Our target is the serine/threonine-protein kinase TOR-like, possibly just one domain of it, and our binder is a nanobody of 117 residues.

The target sequence: MHLLFPALIRLFKVDASVEVRRGAIKILTRLIPCVQVTGHISSLVHHLKLVLDGNKEELRKAAIDALHCLAHALGEDFTIFIPSIHKLMV

The starting nanobody: QVQLAESGGGLVQPGGSLRLSCSASGGFDGIYYFGWYRQAPGKQRELVASILRVLDPATNYADSVKGRFTISRDNVEKRVYLEMNNLKPEDTAVYYCNAYGGRQDYWGQGTQVTVSS

A model of the two together, with the target as the first chain:
């Protein structure tokens, strides 16, 4: 767990193929409800936002799912990071 | 079940303008992502423009349409628009509205845009 999120983040922000990067984000989305993410929230949000600022539509869709999954898992604590996504969930 | 309906397609001369509209029934407010895609005969469907509800930068455009097309989202009227200006023959295609939310894609039936003299 300690090394899992840094390893996944490296996969979705480097020069890996779109398919590898998309897969890493999808794995992250499946893990968020199953593991403790509190030590990694700022890093996850930052790097998912960088994917949204990019130009790869498949990755952007996957990043949106991951961000909404984080917001759901964190509830009101997520509002510190992206309050507009949290409002969509309610 | 979200249902999407496109309108505003038609025949237009090069340099002309069209405005496509997409309405969503059954869940507009829960949709975080809308996109316009197009498919010309013999080609694969391609992204034209997309818009996120709440994040900045909210919009993304294909290089071939930057500066000519504008996507917008109206949360009051529950519609997404594609304003197409300075149209070219290569813009001829069926244009599809796409909505993405809850790990599901929704697609409209498409509206034909034909740019010809």
């Amino acid at each position: 767990m300690h090394l899992l999120f840094p390893a996944l983040i490296r996969l979705f922000k480097v020069d890996a193929s779109v398919e590898v990067r998309r897969g890493a984000i999808k794995i992250l989305t499946r893990l968020i409800p199953c593991v403790q993410v509190t030590g990694h929230i700022s890093s996850l949000v930052h790097h998912l936002k960088l994917v949204l600022d990019g130009n790869k539509e498949e990755l952007r869709k996957a990043a949106i799912d991951a961000l909404h999954c984080l917001a759901h898992a964190l509830g009101e604590d997520f509002t510190i990071f992206i309050p507009s996504i949290h409002k969509l969930m309610v | 079940q979200v249902q999407l309906a496109e309108s505003g397609g038609g025949l237009v001369q090069p340099g002309g303008s069209l405005r496509l509209s997409c309405s969503a029934s059954g869940g507009f407010d829960g949709i975080y992502y809308f996109g316009w895609y197009r498919q010309a005969p013999g080609k694969q469907r391609e992204l034209v423009a997309s818009i996120l509800r709440v994040l900045d930068p909210a919009t993304n455009y294909a290089d071939s349409v930057k500066g000519r097309f504008t996507i917008s989202r109206d949360n009051v009227e529950k519609r997404v628009y594609l304003e197409m200006n300075n149209l070219k023959p290569e813009d001829t295609a069926v244009y599809y509205c796409n909505a993405y939310g809850g790990r599901q894609d929704y697609w409209g039936q498409g509206t034909q845009v034909t740019v010809s003299s």

The nanobody sits against a largely helical surface. With residues numbered sequentially along each chain, its Y33, S50 and N60 all hydrogen-bond to target E57, and S50 also bonds to target R60. From CDR3, N98, Y100 and D105 gather around target K61, with Y100 reaching target D65 as well. Binder Y32 and L52 lie against target I64, and binder L55 rests on target L52 and I85.

Each round mutates the best design so far, which we call the parent. Every structure and outcome here comes from a computational model, so take them as plausible predictions that no experiment has checked.

## Round 1: Y100Q/R103S

We begin in CDR3 with Y100Q/R103S. Binder Y100 packs on target K61 and D65 and hydrogen-bonds to D65, while R103 only grazes target T29 and D65. The pair is predicted to diminish binding sharply, and the model finds no convincing placement for the nanobody. The tyrosine has more contacts to lose, but this round cannot separate the two mutations.

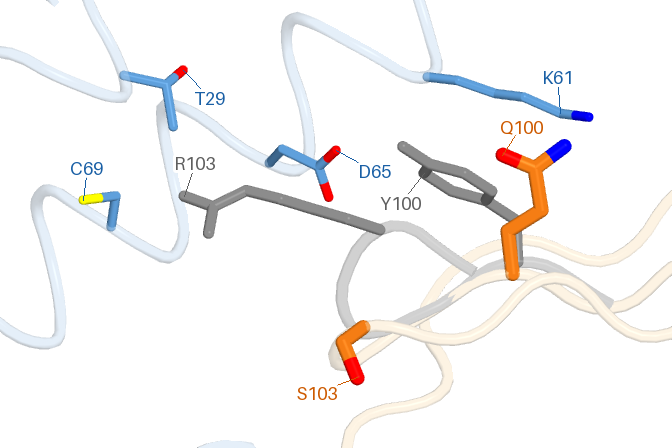
Y100Q/R103S laid onto the parent's pose near target T29, K61 and D65, with old side chains gray, new ones orange and target residues blue. Here and below, any dashes link polar atoms that lie close in one sampled model; some don't hold up in repeat predictions, and the text doesn't count them.

## Round 2: Y100Q

Now Y100Q comes alone, replacing the ring that lies on target K61 and D65. It ranks far lower, with no reliable pose, so this mutation is enough to do the damage. Glutamine can hydrogen-bond, but probably cannot match tyrosine's reach and flat packing surface.

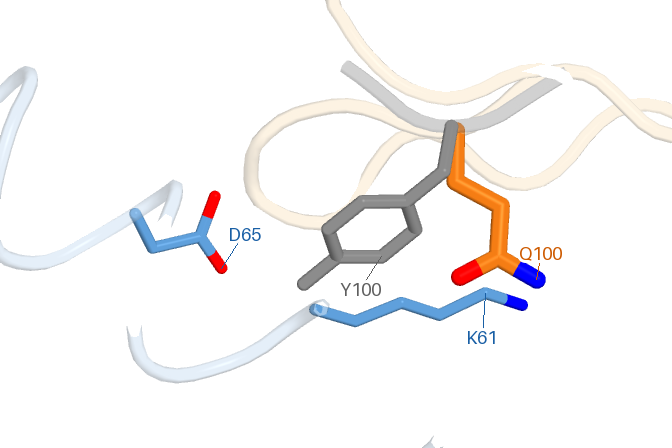
Y100Q laid onto the parent's pose beside target K61 and D65.

## Round 3: S50A

In CDR2, S50A removes the hydroxyl that bonds to target E57 and R60. The predicted effect is strongly negative, and the binding mode becomes uncertain. Since alanine takes up no extra room, the lost hydrogen bonds are the likely cause.

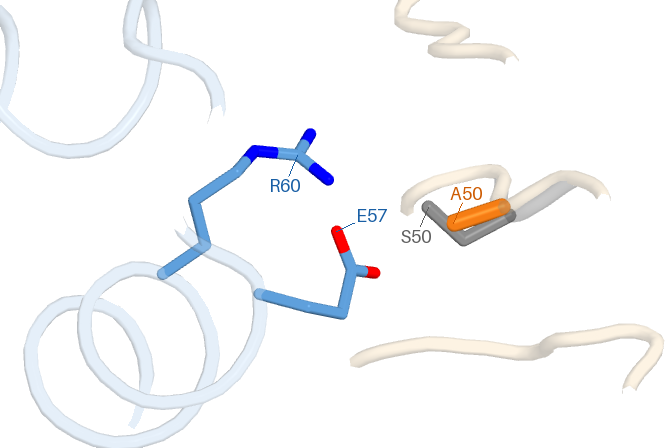
S50A laid onto the parent's pose beside target E57 and R60.

## Round 4: S50G/Y100R

S50G/Y100R changes both the serine at target E57 and R60 and the tyrosine at target K61 and D65. This is a much poorer predicted binder, without a dependable pose. Glycine has no hydroxyl, and arginine, though it might pair with D65, brings positive charge close to K61. Either could be responsible.

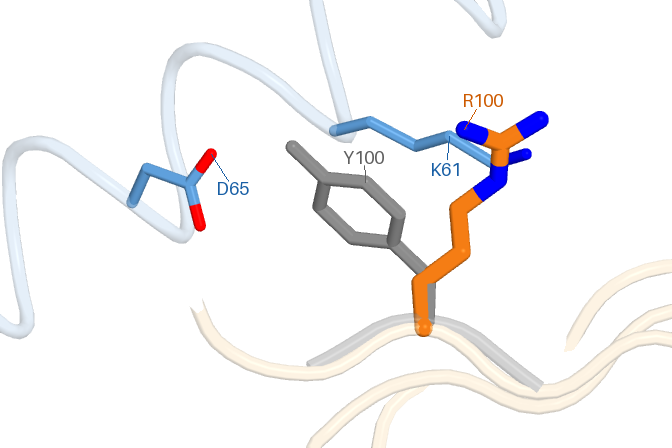
Y100R, from S50G/Y100R, laid onto the parent's pose near target K61 and D65.

## Round 5: A58R/G102L

Next comes A58R/G102L. Binder A58, in CDR2, just brushes target R60, and G102, in CDR3, makes no lasting contact. Together the mutations are predicted to boost binding, and this design becomes the parent.

R58 forms a salt bridge with target D53 and a backbone hydrogen bond with target R60. It also packs on target K49, despite their like charges. L102 packs on target H68 and makes a backbone hydrogen bond with target D65. Both positions seem to put unused surface to work, though we cannot divide the credit.

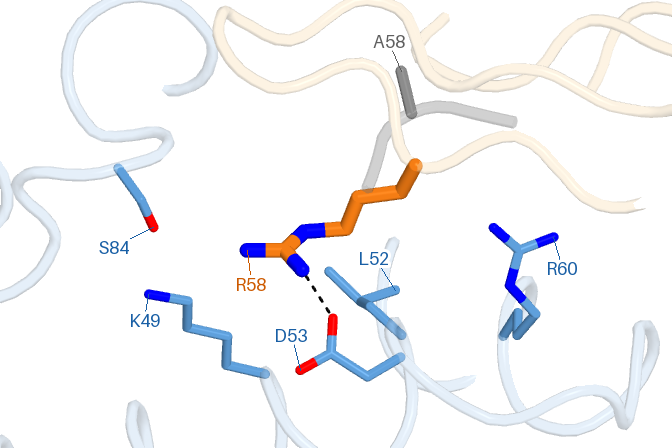
A58R, from A58R/G102L, with target K49, L52, D53 and R60.

## Round 6: S50I/N98Q

S50I/N98Q alters the serine bonded to target E57 and R60, and the CDR3 asparagine bonded to target K61. The combination is computed to be highly unfavorable, and no clear pose emerges. Isoleucine puts hydrocarbon between charged residues, while the longer glutamine may misplace its amide. The effect of N98Q alone remains unknown.

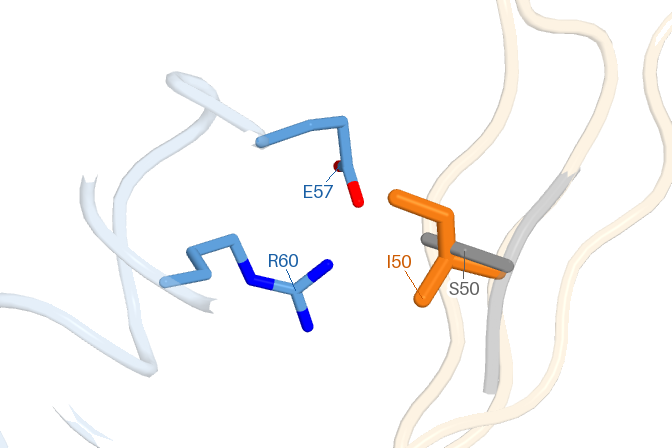
S50I, from S50I/N98Q, laid onto the parent's pose beside target E57 and R60.

## Round 7: Y33R/Y100F

Y33R/Y100F replaces two tyrosines. Binder Y33, in CDR1, hydrogen-bonds to target E57 and packs on E57, K61 and I64, while Y100 covers target K61 and D65. The variant ranks far below the parent and cannot be placed with confidence. Arginine might suit E57, but it gives up the ring and approaches K61, and phenylalanine cannot keep the hydroxyl bond to D65. Both may contribute.

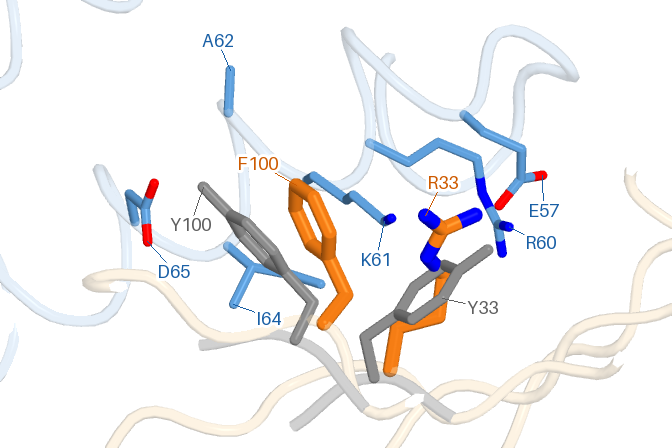
Y33R/Y100F laid onto the parent's pose near target E57, K61, I64 and D65.

## Round 8: S50T

S50T adds a methyl group to the serine that bonds to target E57 and R60. Predicted binding drops steeply, and the pose is again uncertain. Threonine still has a hydroxyl, so its branch may crowd the site or turn that hydroxyl away. Taken with S50A, this suggests that both the hydroxyl and the small size matter.

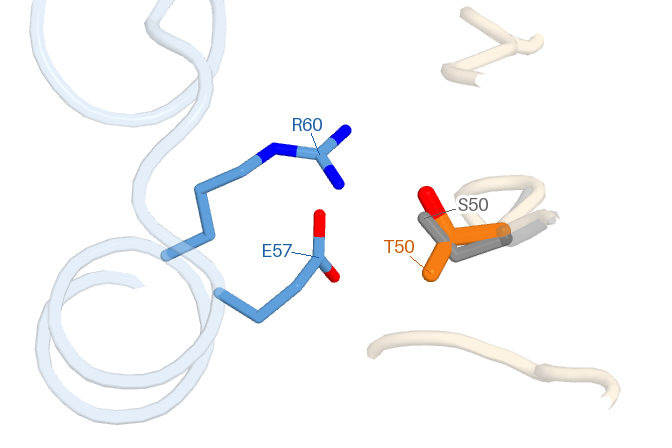
S50T laid onto the parent's pose beside target E57 and R60.

## Round 9: N98L/Y100M

With N98L/Y100M, hydrophobic side chains replace the CDR3 residues that hydrogen-bond to target K61 and D65, respectively. The predicted effect is large and negative, leaving no trustworthy pose. Neither newcomer can make comparable bonds, which may leave those target charges poorly satisfied.

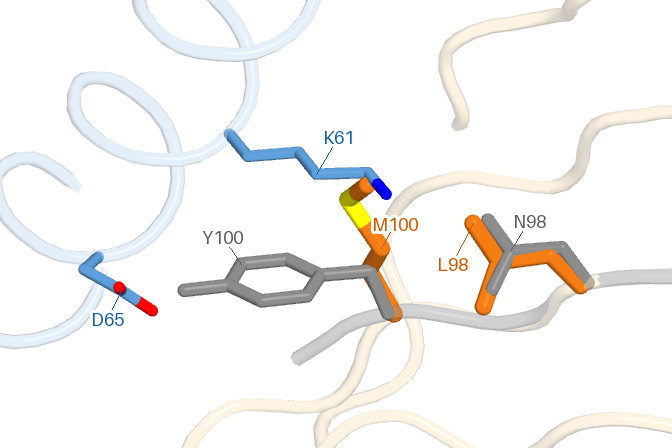
N98L/Y100M laid onto the parent's pose near target K61 and D65.

## Round 10: Y33F

Y33F keeps the ring that packs on target E57, K61 and I64, and removes the hydroxyl bonded to E57. The result is a far poorer predicted binder that settles into no definite position. With so little else changed, that hydrogen bond looks important, even though E57 has other partners.

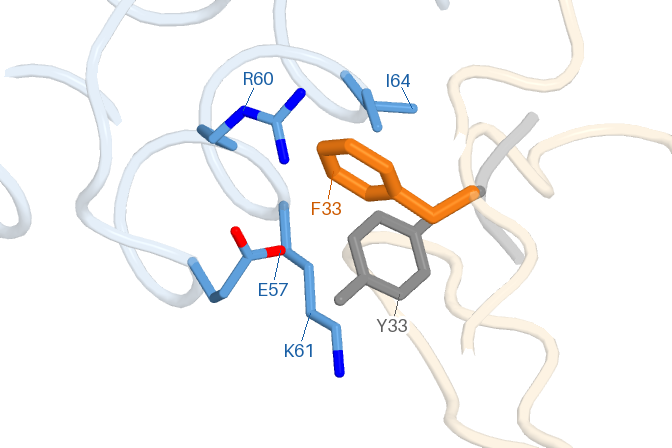
Y33F laid onto the parent's pose near target E57, K61 and I64.

## Round 11: Y33L/L55F

Y33L/L55F changes the same tyrosine along with binder L55, a CDR2 residue that in this parent only skims target P83, S84 and K87. The pair is computed to be very unfavorable, with no credible pose. Leucine at 33 lacks both ring and hydroxyl, which could explain everything, so we learn little about L55F.

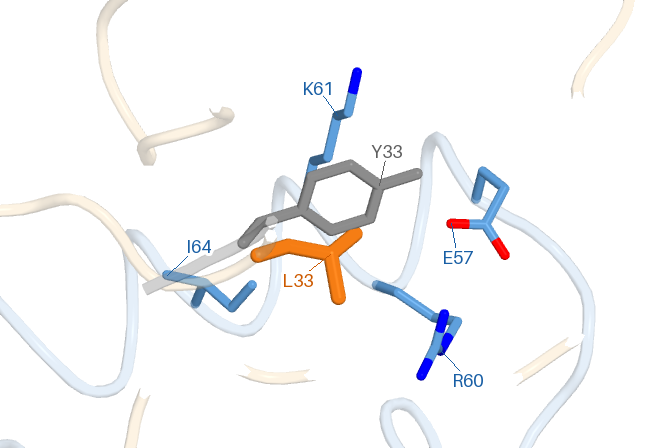
Y33L, from Y33L/L55F, laid onto the parent's pose near target E57, K61 and I64.

## Round 12: R58L

R58L replaces the arginine that pairs with target D53, packs on target K49 and has a backbone bond with target R60. It ranks much lower, and the model loses confidence in the pose. Leucine relieves the like-charge contact with K49, but the salt bridge is presumably worth more.

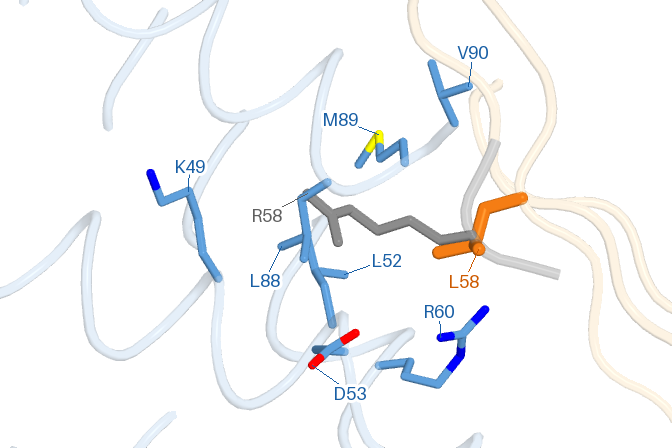
R58L with target K49, L52, D53 and R60.

## Round 13: R58I

R58I puts a beta-branched side chain in place of that arginine beside target K49, D53 and R60. This too is predicted to diminish binding greatly, with no firm pose. The starting design holds a pose with alanine here, so the missing salt bridge may be only part of the story. Hydrophobic bulk may also suit this charged patch badly.

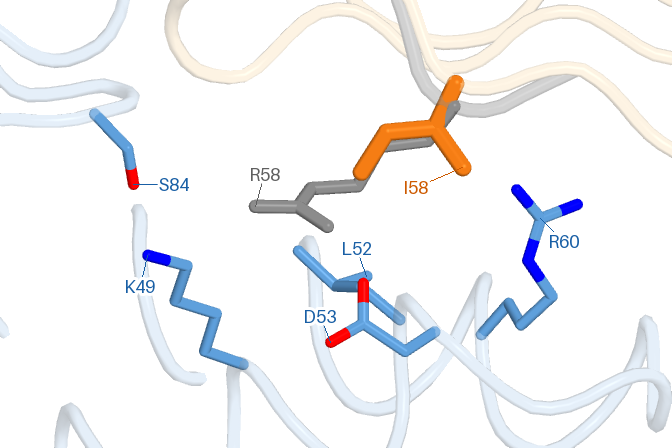
R58I laid onto the parent's pose near target K49, D53 and R60.

## Round 14: L52E/L102D

L52E/L102D introduces two acids. Binder L52, in CDR2, currently packs on the target's own L52, and binder L102 packs on target H68 and has a backbone bond with D65. Predicted binding is about unchanged, and we keep the parent.

E52 forms a salt bridge with target R60, and nearby binder V54 gains packing on target L52, I64 and L67. Meanwhile D102 leaves H68 and only grazes D65, and binder R58 loses its backbone bond with R60. Gains and losses may simply cancel.

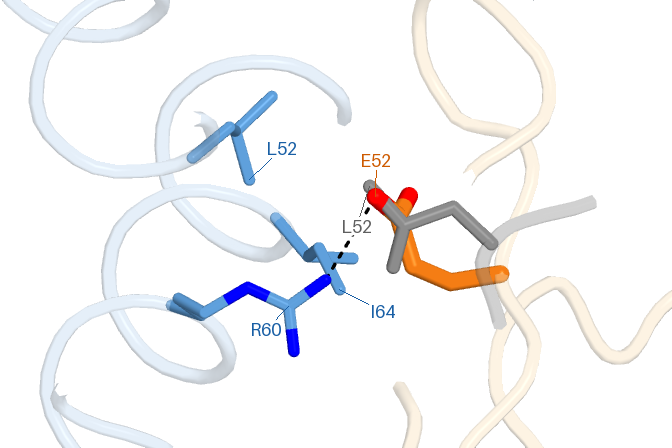
L52E, from L52E/L102D, with target L52, R60 and I64.

## Round 15: S50H/R103H

S50H/R103H puts histidines in place of the serine at target E57 and R60 and the arginine that now has a backbone bond with target D65. The variant ranks far lower, with no well-defined pose. Histidine is probably too large for position 50, where even threonine fares badly, and R103H cannot be judged separately.

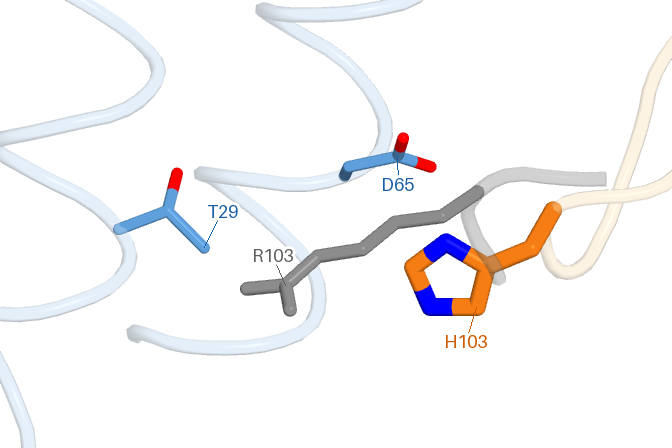
R103H, from S50H/R103H, with target T29 and D65.

## Round 16: V54I

V54I adds one carbon to a CDR2 residue that packs on target I85 and L88. The predicted effect is positive, and this becomes the parent.

I54 packs on target I64, L67 and I85 and makes a backbone hydrogen bond with target S84. Binder L55 gains packing on target K49, L52 and L67. Some contacts go: binder Y32's bond to the backbone of target L88, binder L52's packing on target L52, and binder R58's backbone bond with target R60. The larger side chain likely seats the loop better on this hydrophobic patch.

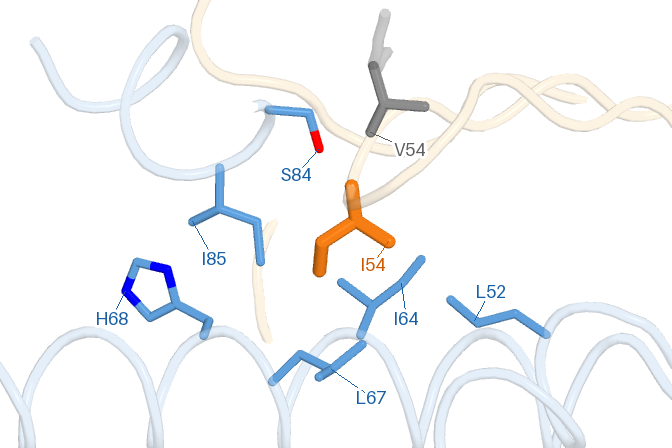
V54I, with the old binder laid onto the new pose, near target I64, L67, S84 and I85.

## Round 17: Y33K/Y100F

Y33K/Y100F changes the tyrosine on target E57, K61 and I64 and the one on target K61 and D65. It is a far poorer predicted binder, with no convincing placement. A positive charge at 33 again appears to be no substitute for tyrosine, although Y100F accompanies it both times and may share the blame.

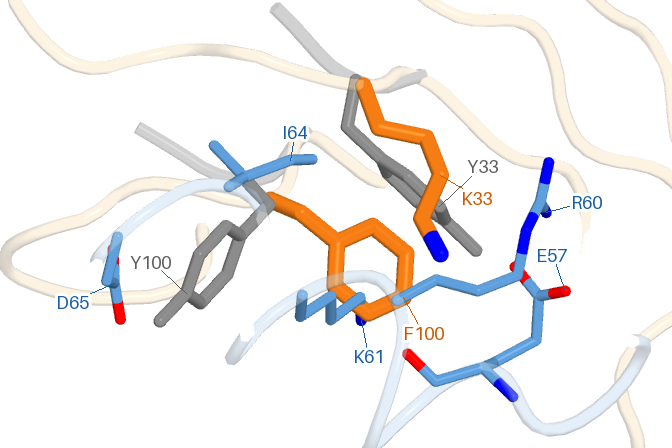
Y33K/Y100F laid onto the parent's pose near target E57, K61, I64 and D65.

## Round 18: L52I/R53T

L52I/R53T changes two CDR2 neighbors. Binder L52 now packs on target R60, and R53 makes only glancing contact with target L88. The pair is computed to be favorable, and both mutations are kept.

I52 packs on target R60 and I64, while T53 has no persistent contact. Binder I54 gains packing on target H68 but loses its backbone bond with S84. A snugger fit around I64 is a plausible reason, though R53T could also help by shaping the loop.

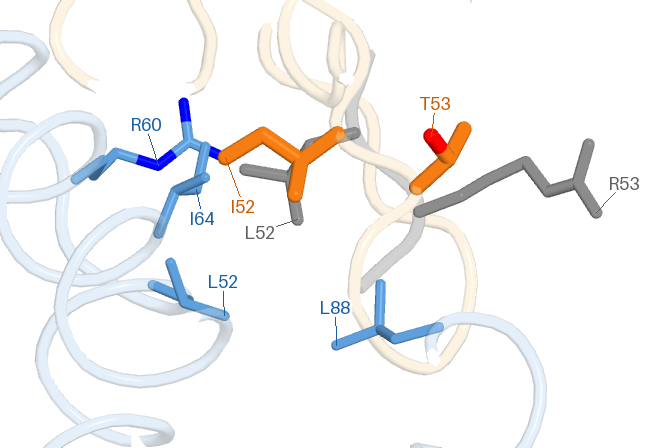
L52I/R53T with target L52, R60, I64 and L88.

## What the target wants

That design, carrying L52I/R53T/V54I/A58R/G102L, is the best overall. It ranks far above the start, and its predicted interface is moderately confident.

Its sequence: QVQLAESGGGLVQPGGSLRLSCSASGGFDGIYYFGWYRQAPGKQRELVASIITILDPRTNYADSVKGRFTISRDNVEKRVYLEMNNLKPEDTAVYYCNAYGLRQDYWGQGTQVTVSS

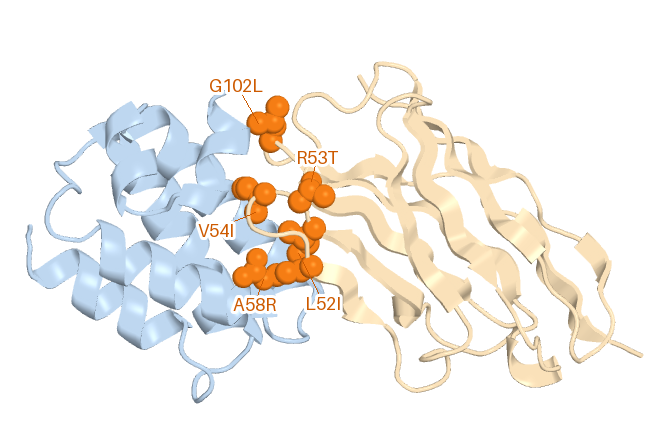
The whole final complex, with the target pale blue, the binder pale orange and side chains that differ from the start as orange spheres.

The predictions favor preserving the polar network around target E57, R60, K61 and D65. That means tyrosine at binder 33, hydroxyl included, serine at 50 and tyrosine at 100. Binder N60, N98 and D105 belong to this network too, though none is tested alone.

Beside it, they favor aliphatic side chains at binder 52, 54 and 55, covering target L52, I64, L67, I85 and L88, with the clearest evidence for isoleucine at 54. Arginine at binder 58 supplies a partner for target D53. Leucine at 102 joins Y32 on target H68, though the case for it is weaker.

They argue against removing the hydroxyl at 33 or 50, enlarging 50, putting glutamine at 100, or placing leucine or isoleucine at 58. The predicted gains come from adding contacts around the polar network while leaving it intact.